# A nanobody against an Actinomycetes Clp R domain-containing protein

The starting design was a 117-residue nanobody (VHH) set against a largely helical surface of a Clp R domain-containing protein from Actinomycetes. All structures and binding outcomes described here were computed, and none was measured in an assay.

Target sequence, possibly a single domain: MLVLDRLIAKSPFAVVVTAALEESRRRGDRRLGTEHLLLGLLHDPDSALALGIGLAEARAALDRLDRAALAALGIEVEGLRPAEVPARRGKLTLGAFTSGARAVVNEAIGGTPRPRDPAQLLRVLVKLSPPDPAADLLAELGVDREAVHRWLDSRT

Starting nanobody: QVQLQESGGGLVQAGGSLRLSCKASGILFFLSDMTWYRQAPGKERELVALIDIYGDILTVDSVKGRFTISRDNVQNTVYLEMNNLKPEDTAVYYCNADDNIRGKDYWGQGTQVTVSS

This is the structural model for those sequences.
């Protein structure tokens, strides 16, 4: 059963976050980080337009950042991220989300249990600073953050 | 306000079936791991089945093959389909939601399941 099929009827916000979960799983990453929220956001056409980048381009940029991080460790790297088997997380301290990603979603939803607009997520993500993974990804992609802020403000 | 409301319990004869439901409000349901627990009189509460936000399932051996957990993220509801019920399944069944965003978990009031021989 596809999780996305069960979420599409709810809201564009839910679609984007579900896409982020799928991006994390596709990559074999243990937890959903702010970089996956950005990839998920690029499944929303308006957000992709505002950012001026495509999903394939962003996926490739993230791969480059991962390879660069391994190379910076100064080791034998075979040029690939270490493969990890996705772990099923318990209820204790290991959730599906990194603390950074949790904080971003928390701020984007505010007090509402029914967020609808992916722009809420975009606004929080573009405020992040290096070394946050999403901030590094935006920088790698050459995203003009001031232009994104202006776009977001024009929608109100 | 967060609310988890269980329903579908009752009295059933051994070999029978019940379907429990837990409807959630006040949380981001699709980002919560959902778990059914049960507690028989004089015993500790025990996990029965879990379904996470990815849709992956954990079911304890004592009910494997008889109980099936599922979720409907449109209706914000988790289900427990219970088949081939036995007297030892008699317990209060509780719904638990573990919110991956807020880092808190929430409990329902419970629904009684009684299996007569």
């Amino acid at each position: 059963m596809l999780v996305l099929d069960r979420l599409i009827a709810k809201s564009p916000f839910a679609v984007v976050v579900t896409a982020a979960l799928e991006e994390s799983r596709r990559r074999g990453d243990r937890r959903l980080g702010t970089e996956h929220l950005l990839l998920g956001l690029l499944h929303d056409p308006d957000s992709a337009l505002a950012l001026g980048i495509g999903l394939a381009e962003a996926r490739a940029a993230l791969d480059r950042l991962d390879r660069a991080a391994l190379a910076a460790l100064g080791i034998e790297v075979e040029g690939l991220r270490p493969a990890e088997v996705p772990a099923r997380r318990g209820k204790l301290t290991l959730g599906a989300f990194t603390s950074g990603a949790r904080a971003v979603v928390n701020e984007a939803i505010g007090g509402t249990p029914r967020p609808r607009d992916p722009a809420q997520l975009l606004r929080v993500l573009v405020k992040l600073s290096p070394p946050d993974p999403a901030a590094d990804l935006l920088a790698e992609l050459g995203v003009d953050r001031e232009a994104v802020h202006r776009w977001l403000d024009s929608r109100t | 306000q967060v609310q988890l409301q269980e329903s579908g319990g009752g009295l059933v004869q051994a070999g029978g079936s019940l379907r429990l439901s837990c409807k959630a409000s006040g949380i981001l349901f699709f980002l919560s791991d959902m778990t059914w627990y049960r507690q028989a009189p004089g015993k500790e509460r025990e996990l029965v089945a879990l379904i996470d936000i990815y849709g992956d399932i954990l079911t304890v051996d004592s009910v494997k093959g008889r109980f099936t957990i599922s979720r409907d993220n449109v209706q914000n509801t988790v289900y427990l389909e219970m088949n081939n019920l036995k007297p030892e399944d008699t317990a209060v069944y509780y719904c638990n939601a573990d919110d991956n965003i807020r880092g808190k978990d929430y409990w329902g009031q419970g629904t009684q399941v009684t299996v007569s021989s």

Numbering is sequential along each chain and follows no antibody scheme. In CDR1, L28 lay against target I109 and P115, F30 against A14 and V17, and L31 against V17 and F97. In CDR2, I53 met target L21, A96 and F97, Y54 met L21 and R25, and D56 formed a salt bridge with R25. In CDR3, N100 contacted target A96, F97 and R102, I101 covered F97, V105 and N106, and the binder's own R102 leaned on target I109. Framework D72 and N73 reached target R6 and L7, respectively.

## CDR1 and its neighboring loops

Round 1 combined L28V and L58Y, and the predicted effect on binding was favorable. V28 kept leucine's contacts with target I109 and P115 and added P113, suggesting that a compact, branched side chain suits this proline-containing loop. Position 58 made no steady contact before or after, although the mutations were not tested separately. Both were carried forward.

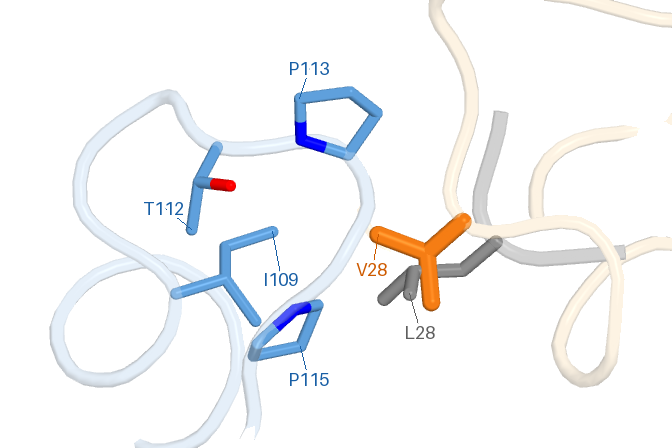
L28V beside target I109, P113 and P115, with the old side chain in gray, the new one in orange and target residues in blue. These views use one predicted model apiece and draw its polar contacts as dashes; the text follows the consensus of the predictions, so the two can differ.

Round 2 paired L31M with G103I, and in the modelled complex this variant bound less favorably than the running best. M31 retained target V17 and also reached F97, while I103 rested against target R102, which glycine had only grazed. These added contacts did not explain the decline, and neither mutation was kept.

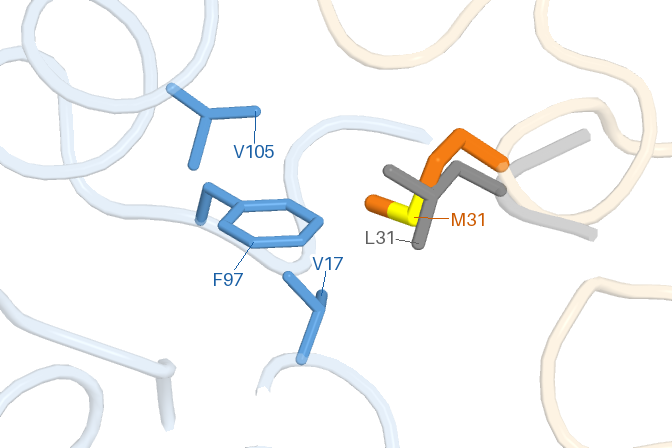
L31M with target V17, F97 and V105.

Round 3 introduced V28L, Y54R and N100Q, and predicted affinity came out behind the running best. L28 and Q100 had the same partners as their predecessors. Y54 had lain against target L21, R25 and R88; in a shifted pose, R54 kept R25 and hydrogen-bonded to S24 and the R30 backbone, but left L21 and R88. Trading an aromatic ring for a positive charge among target arginines may have been costly, as may the reversal at position 28. The variant was dropped.

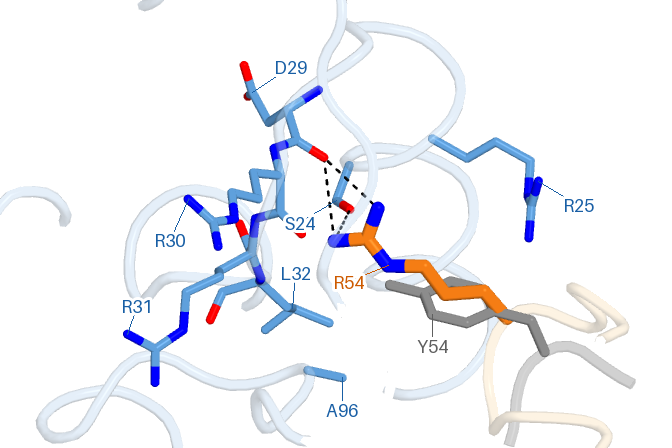
Y54R with target S24, R25 and R30.

Round 4 tested L31M, I53S and D56W, with which the binder was predicted to hold the target far less firmly. No reliable pose emerged, so only the old contacts offered clues. Serine probably could not replace the hydrophobic contact of I53 with target L21 and F97, and tryptophan removed the charge that had paired with target R25. The running best stood.

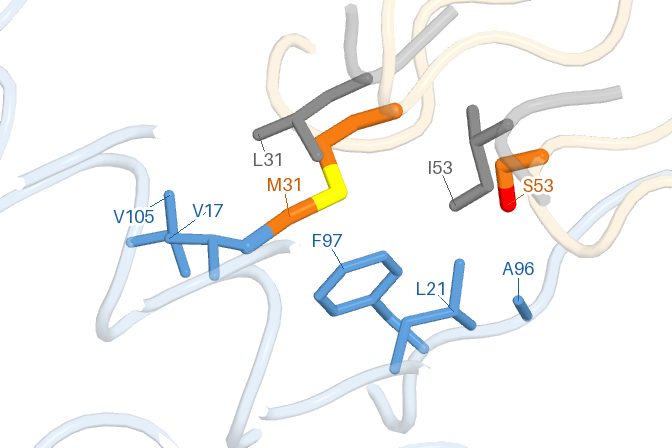
L31M and I53S with target V17, L21, A96 and F97.

Round 5 made F30M and T35W, and the computed verdict was a roughly equivalent binder. M30 covered target A14 and V17 as phenylalanine had, and W35 settled against target K91, which threonine had scarcely reached. Elsewhere, L31 lost target V17 and I101 lost its backbone hydrogen bond to target R102. Gains and losses may have cancelled, and neither mutation was retained.

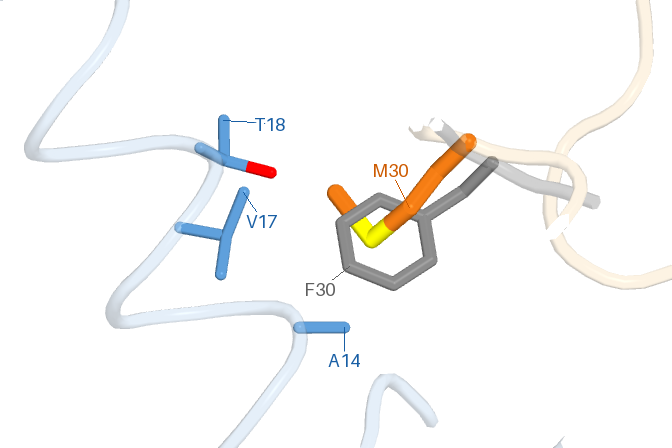
F30M with target A14, V17 and T18.

## Around the target's R88–F97 loop

Round 6 tested N100Q alone; provided it was present, the binder's hold was expected to tighten. Glutamine preserved the contact with target F97 and the backbone hydrogen bond to target R102. It also hydrogen-bonded to the target A96 backbone, as asparagine had in the starting design but not in the running best. The extra methylene plausibly brought the amide within easier reach. N100Q was carried forward, and its result suggested that the decline in round 3 arose from the accompanying mutations.

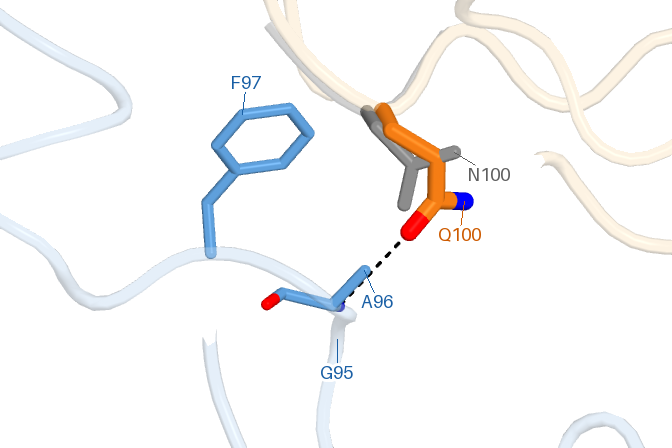
N100Q with target G95, A96 and F97.

Round 7 combined D33E, Y54W and I101V, and the computed effect on binding was favorable. Whereas D33 had lacked a steady partner, the longer E33 formed salt bridges with target R88 and K91. W54 kept target L21 and R25, added A96, and hydrogen-bonded to S24 and the L21 backbone, consistent with indole offering both a broad surface and a polar NH. V101 retained isoleucine's contacts.

Nearby, binder D52 gained a salt bridge with target R88 and Y58 reached R89, although hydrogen bonds from binder N96 to target K91 and from the Q100 backbone to target R102 disappeared. Better engagement of the basic loop probably helped, but no single mutation could be credited. All three were kept.

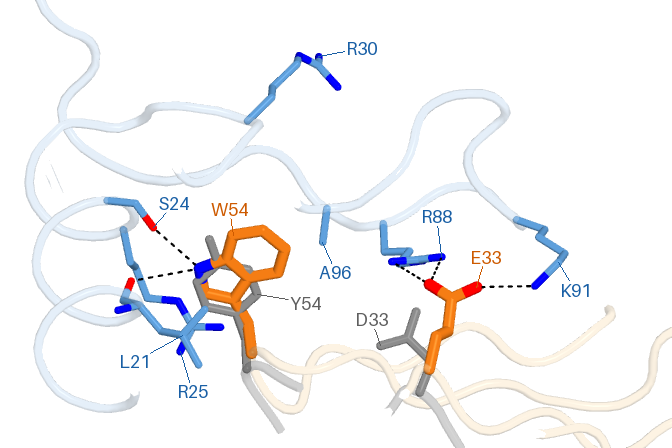
Y54W and D33E with target L21, S24, R25, R88 and K91.

## Around target N106–P115 and A14–V17

Round 8 paired L31V with R102D, and the modelled variant bound far less favorably than the running best. It could not be placed on the target with confidence. Binder R102 had hydrogen-bonded to target N106 and the G110 backbone, a reach that the short aspartate was unlikely to match. Valine may also have fallen short of target V17 and F97, which L31 had touched. Both mutations were discarded.

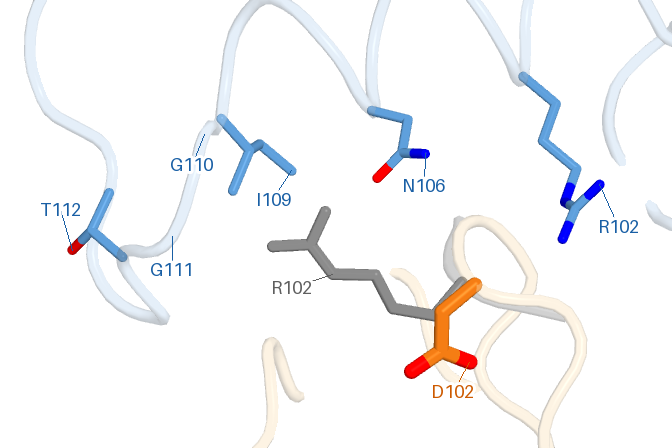
Binder R102D, laid onto the earlier design's pose, with target R102, N106, I109 and G110.

Round 9 introduced I27N, F30V and E33Y, and predicted affinity came out far behind the running best. Again the pose was uncertain. I27 had only brushed target P113, so the likelier causes were a smaller side chain at position 30, facing target A14 and V17, and the loss of the E33 charge beside target R88 and K91. None was kept.

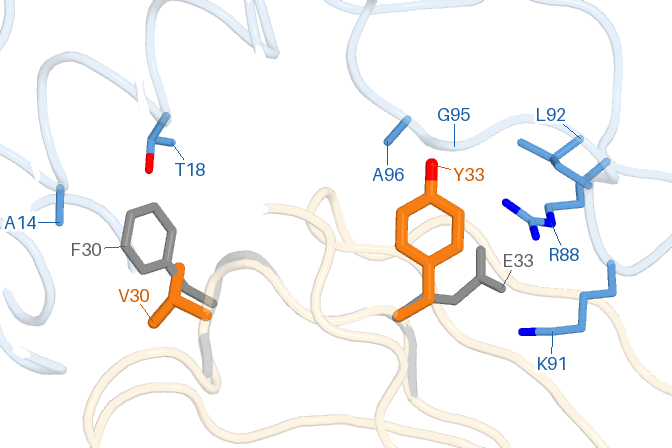
E33Y and F30V, laid onto the earlier design's pose, with target A14, T18, R88 and K91.

Round 10 tested V28A alone, with which the binder was predicted to hold the target far less firmly. Valine had nestled among target I109, P113 and P115, whereas the alanine variant adopted a different pose in which A28 merely grazed target A14. So large a response to removing two methyl groups suggested that this hydrophobic contact helped to orient the whole binder. V28 stayed.

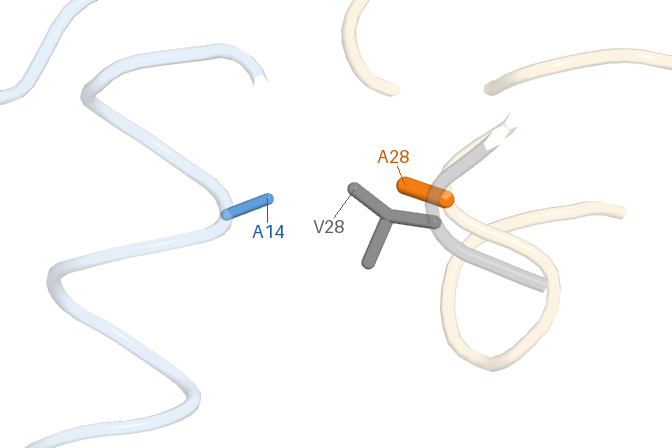
V28A near target A14, with the old binder laid onto the new pose.

## The basic patch at target R25, R88 and K91

Round 11 made E33D, D56G and I57V, and the computed verdict was a greatly impaired binder. The pose shifted, and none of the new residues held a steady contact. Salt bridges from position 33 to target R88 and K91, from position 56 to R25 and from unchanged D52 to R88 all vanished, as did the contact of L50 with K91. Because D33 kept its charge, reach appeared to matter too, though its effect was not isolated. The variant was dropped.

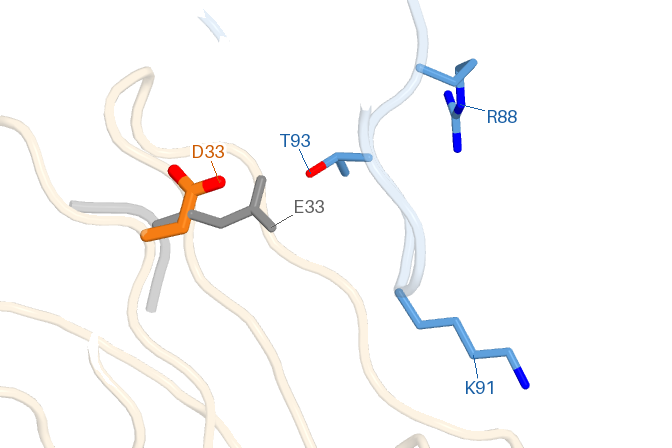
E33D with target R88, K91 and T93.

Round 12 combined E33Q, D56K and Y58S; with these present, the binder's hold was expected to loosen greatly. Glutamine had glutamate's length without its charge, lysine put a positive charge where aspartate had paired with target R25, and serine removed the ring lying along target R89 and G90. All three positions disengaged in a shifted pose, while D52 lost target R88 and W54 its hydrogen bond to target S24. Poorer charge complementarity was a likely contributor. The running best was unchanged.

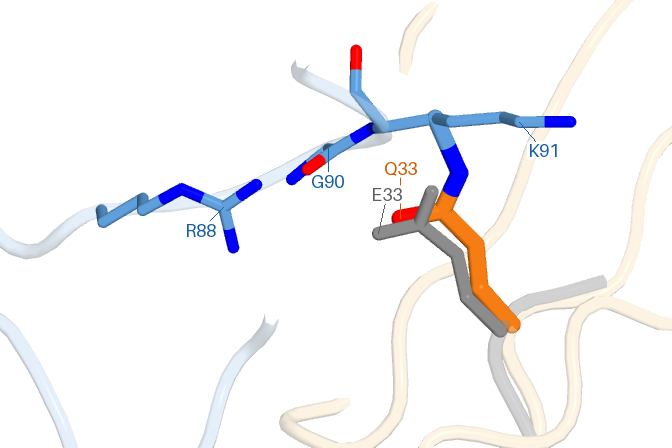
E33Q with target R88, G90 and K91.

## The target helices and adjoining surface

Round 13 introduced W54L, V101L and R102D, and the predicted effect on binding was strongly detrimental. L54 still touched target L21 and R25 but lost A96 and tryptophan's hydrogen bonds. L101 kept target F97 and V105, lost I109, and moved its backbone hydrogen bond from target R102 to N106. D102 gave up arginine's hydrogen bonds and hardly met target R102, despite their opposite charges. The lost polar contacts offered a plausible explanation, and none of the mutations was kept.

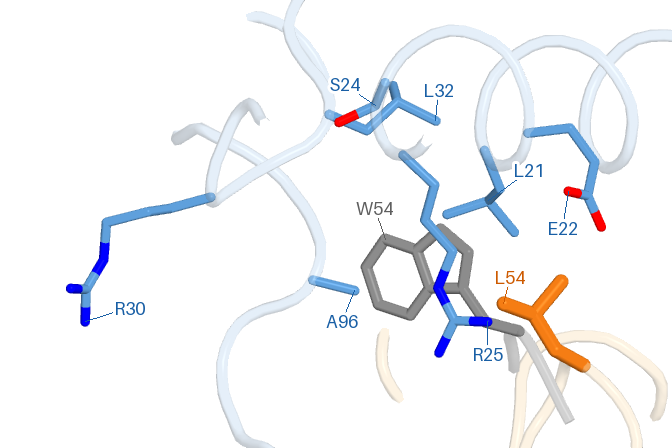
W54L with target L21, S24, R25 and A96.

Round 14 tested F30Y, I53L and G103E, and in the modelled complex the variant bound more favorably than the running best. Y30 retained target A14 and V17, and L53 retained L21, A96 and F97. E103 lay against target R102 and formed a salt bridge, which the isoleucine of round 2 could not have made. Meanwhile, L31 lost target V17, V101 lost target I109, and binder R102 lost its backbone hydrogen bond to target R102. The new charge pair was the most visible gain, though it was not tested alone. All three mutations were carried forward.

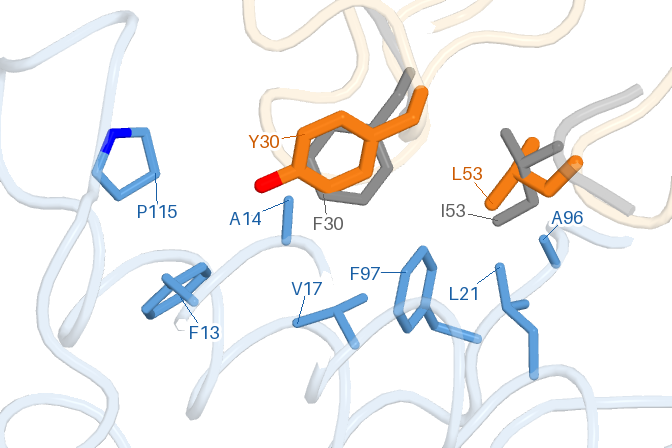
F30Y and I53L with target A14, V17, L21, A96 and F97.

Round 15 tested I57V, and predicted affinity came out about even with the running best. Both side chains only skimmed target R88, suggesting that the loss in round 11 owed more to E33D, D56G or both. I57 was retained.

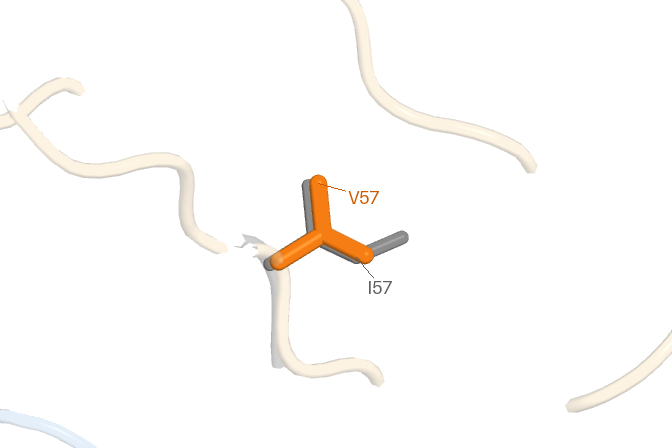
I57V, with no target residue close enough to be drawn.

## The complete interface

The overall best design came from round 14 and carried L28V, F30Y, D33E, I53L, Y54W, L58Y, N100Q, I101V and G103E. Its interface was modelled with confidence, and its predicted binding was far better than that of the starting design.

Final nanobody: QVQLQESGGGLVQAGGSLRLSCKASGIVFYLSEMTWYRQAPGKERELVALIDLWGDIYTVDSVKGRFTISRDNVQNTVYLEMNNLKPEDTAVYYCNADDQVREKDYWGQGTQVTVSS

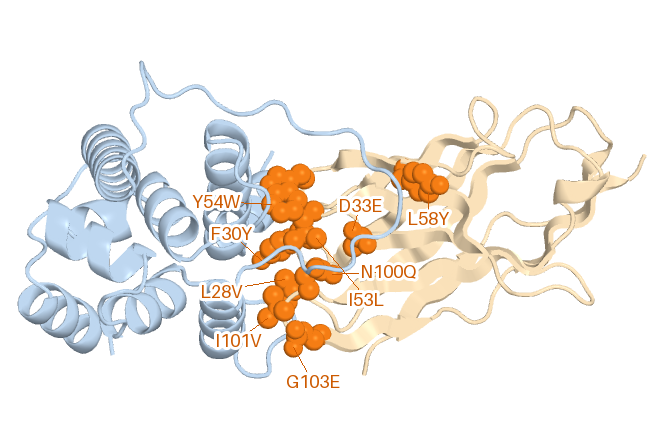
The whole final complex, with the target in pale blue, the binder in pale orange and side chains that differ from the start as orange spheres.

The predictions favored a hydrophobic center, with binder L31, L53 and V101 around target F97, an aromatic residue at 30 over target A14 and V17 (methionine also appeared tolerable), and valine at 28 against target P113 and P115. They favored acidic side chains facing the target's basic residues: E33 for R88 and K91, D52 for R88, D56 for R25, D98 for K91 and E103 for target R102. Binder W54, Q100 and R102 supplied the reach to hydrogen-bond with the target backbone, while Y58 covered target R88–G90.

The clearest substitution to avoid was alanine at 28. On the less direct evidence of combined mutations, the predictions also disfavored shortening or neutralizing E33, removing the negative charge at 56, shrinking the side chains at 30, 31 or 53, replacing the aromatic ring at 54, and placing methionine at 31 or aspartate at binder position 102.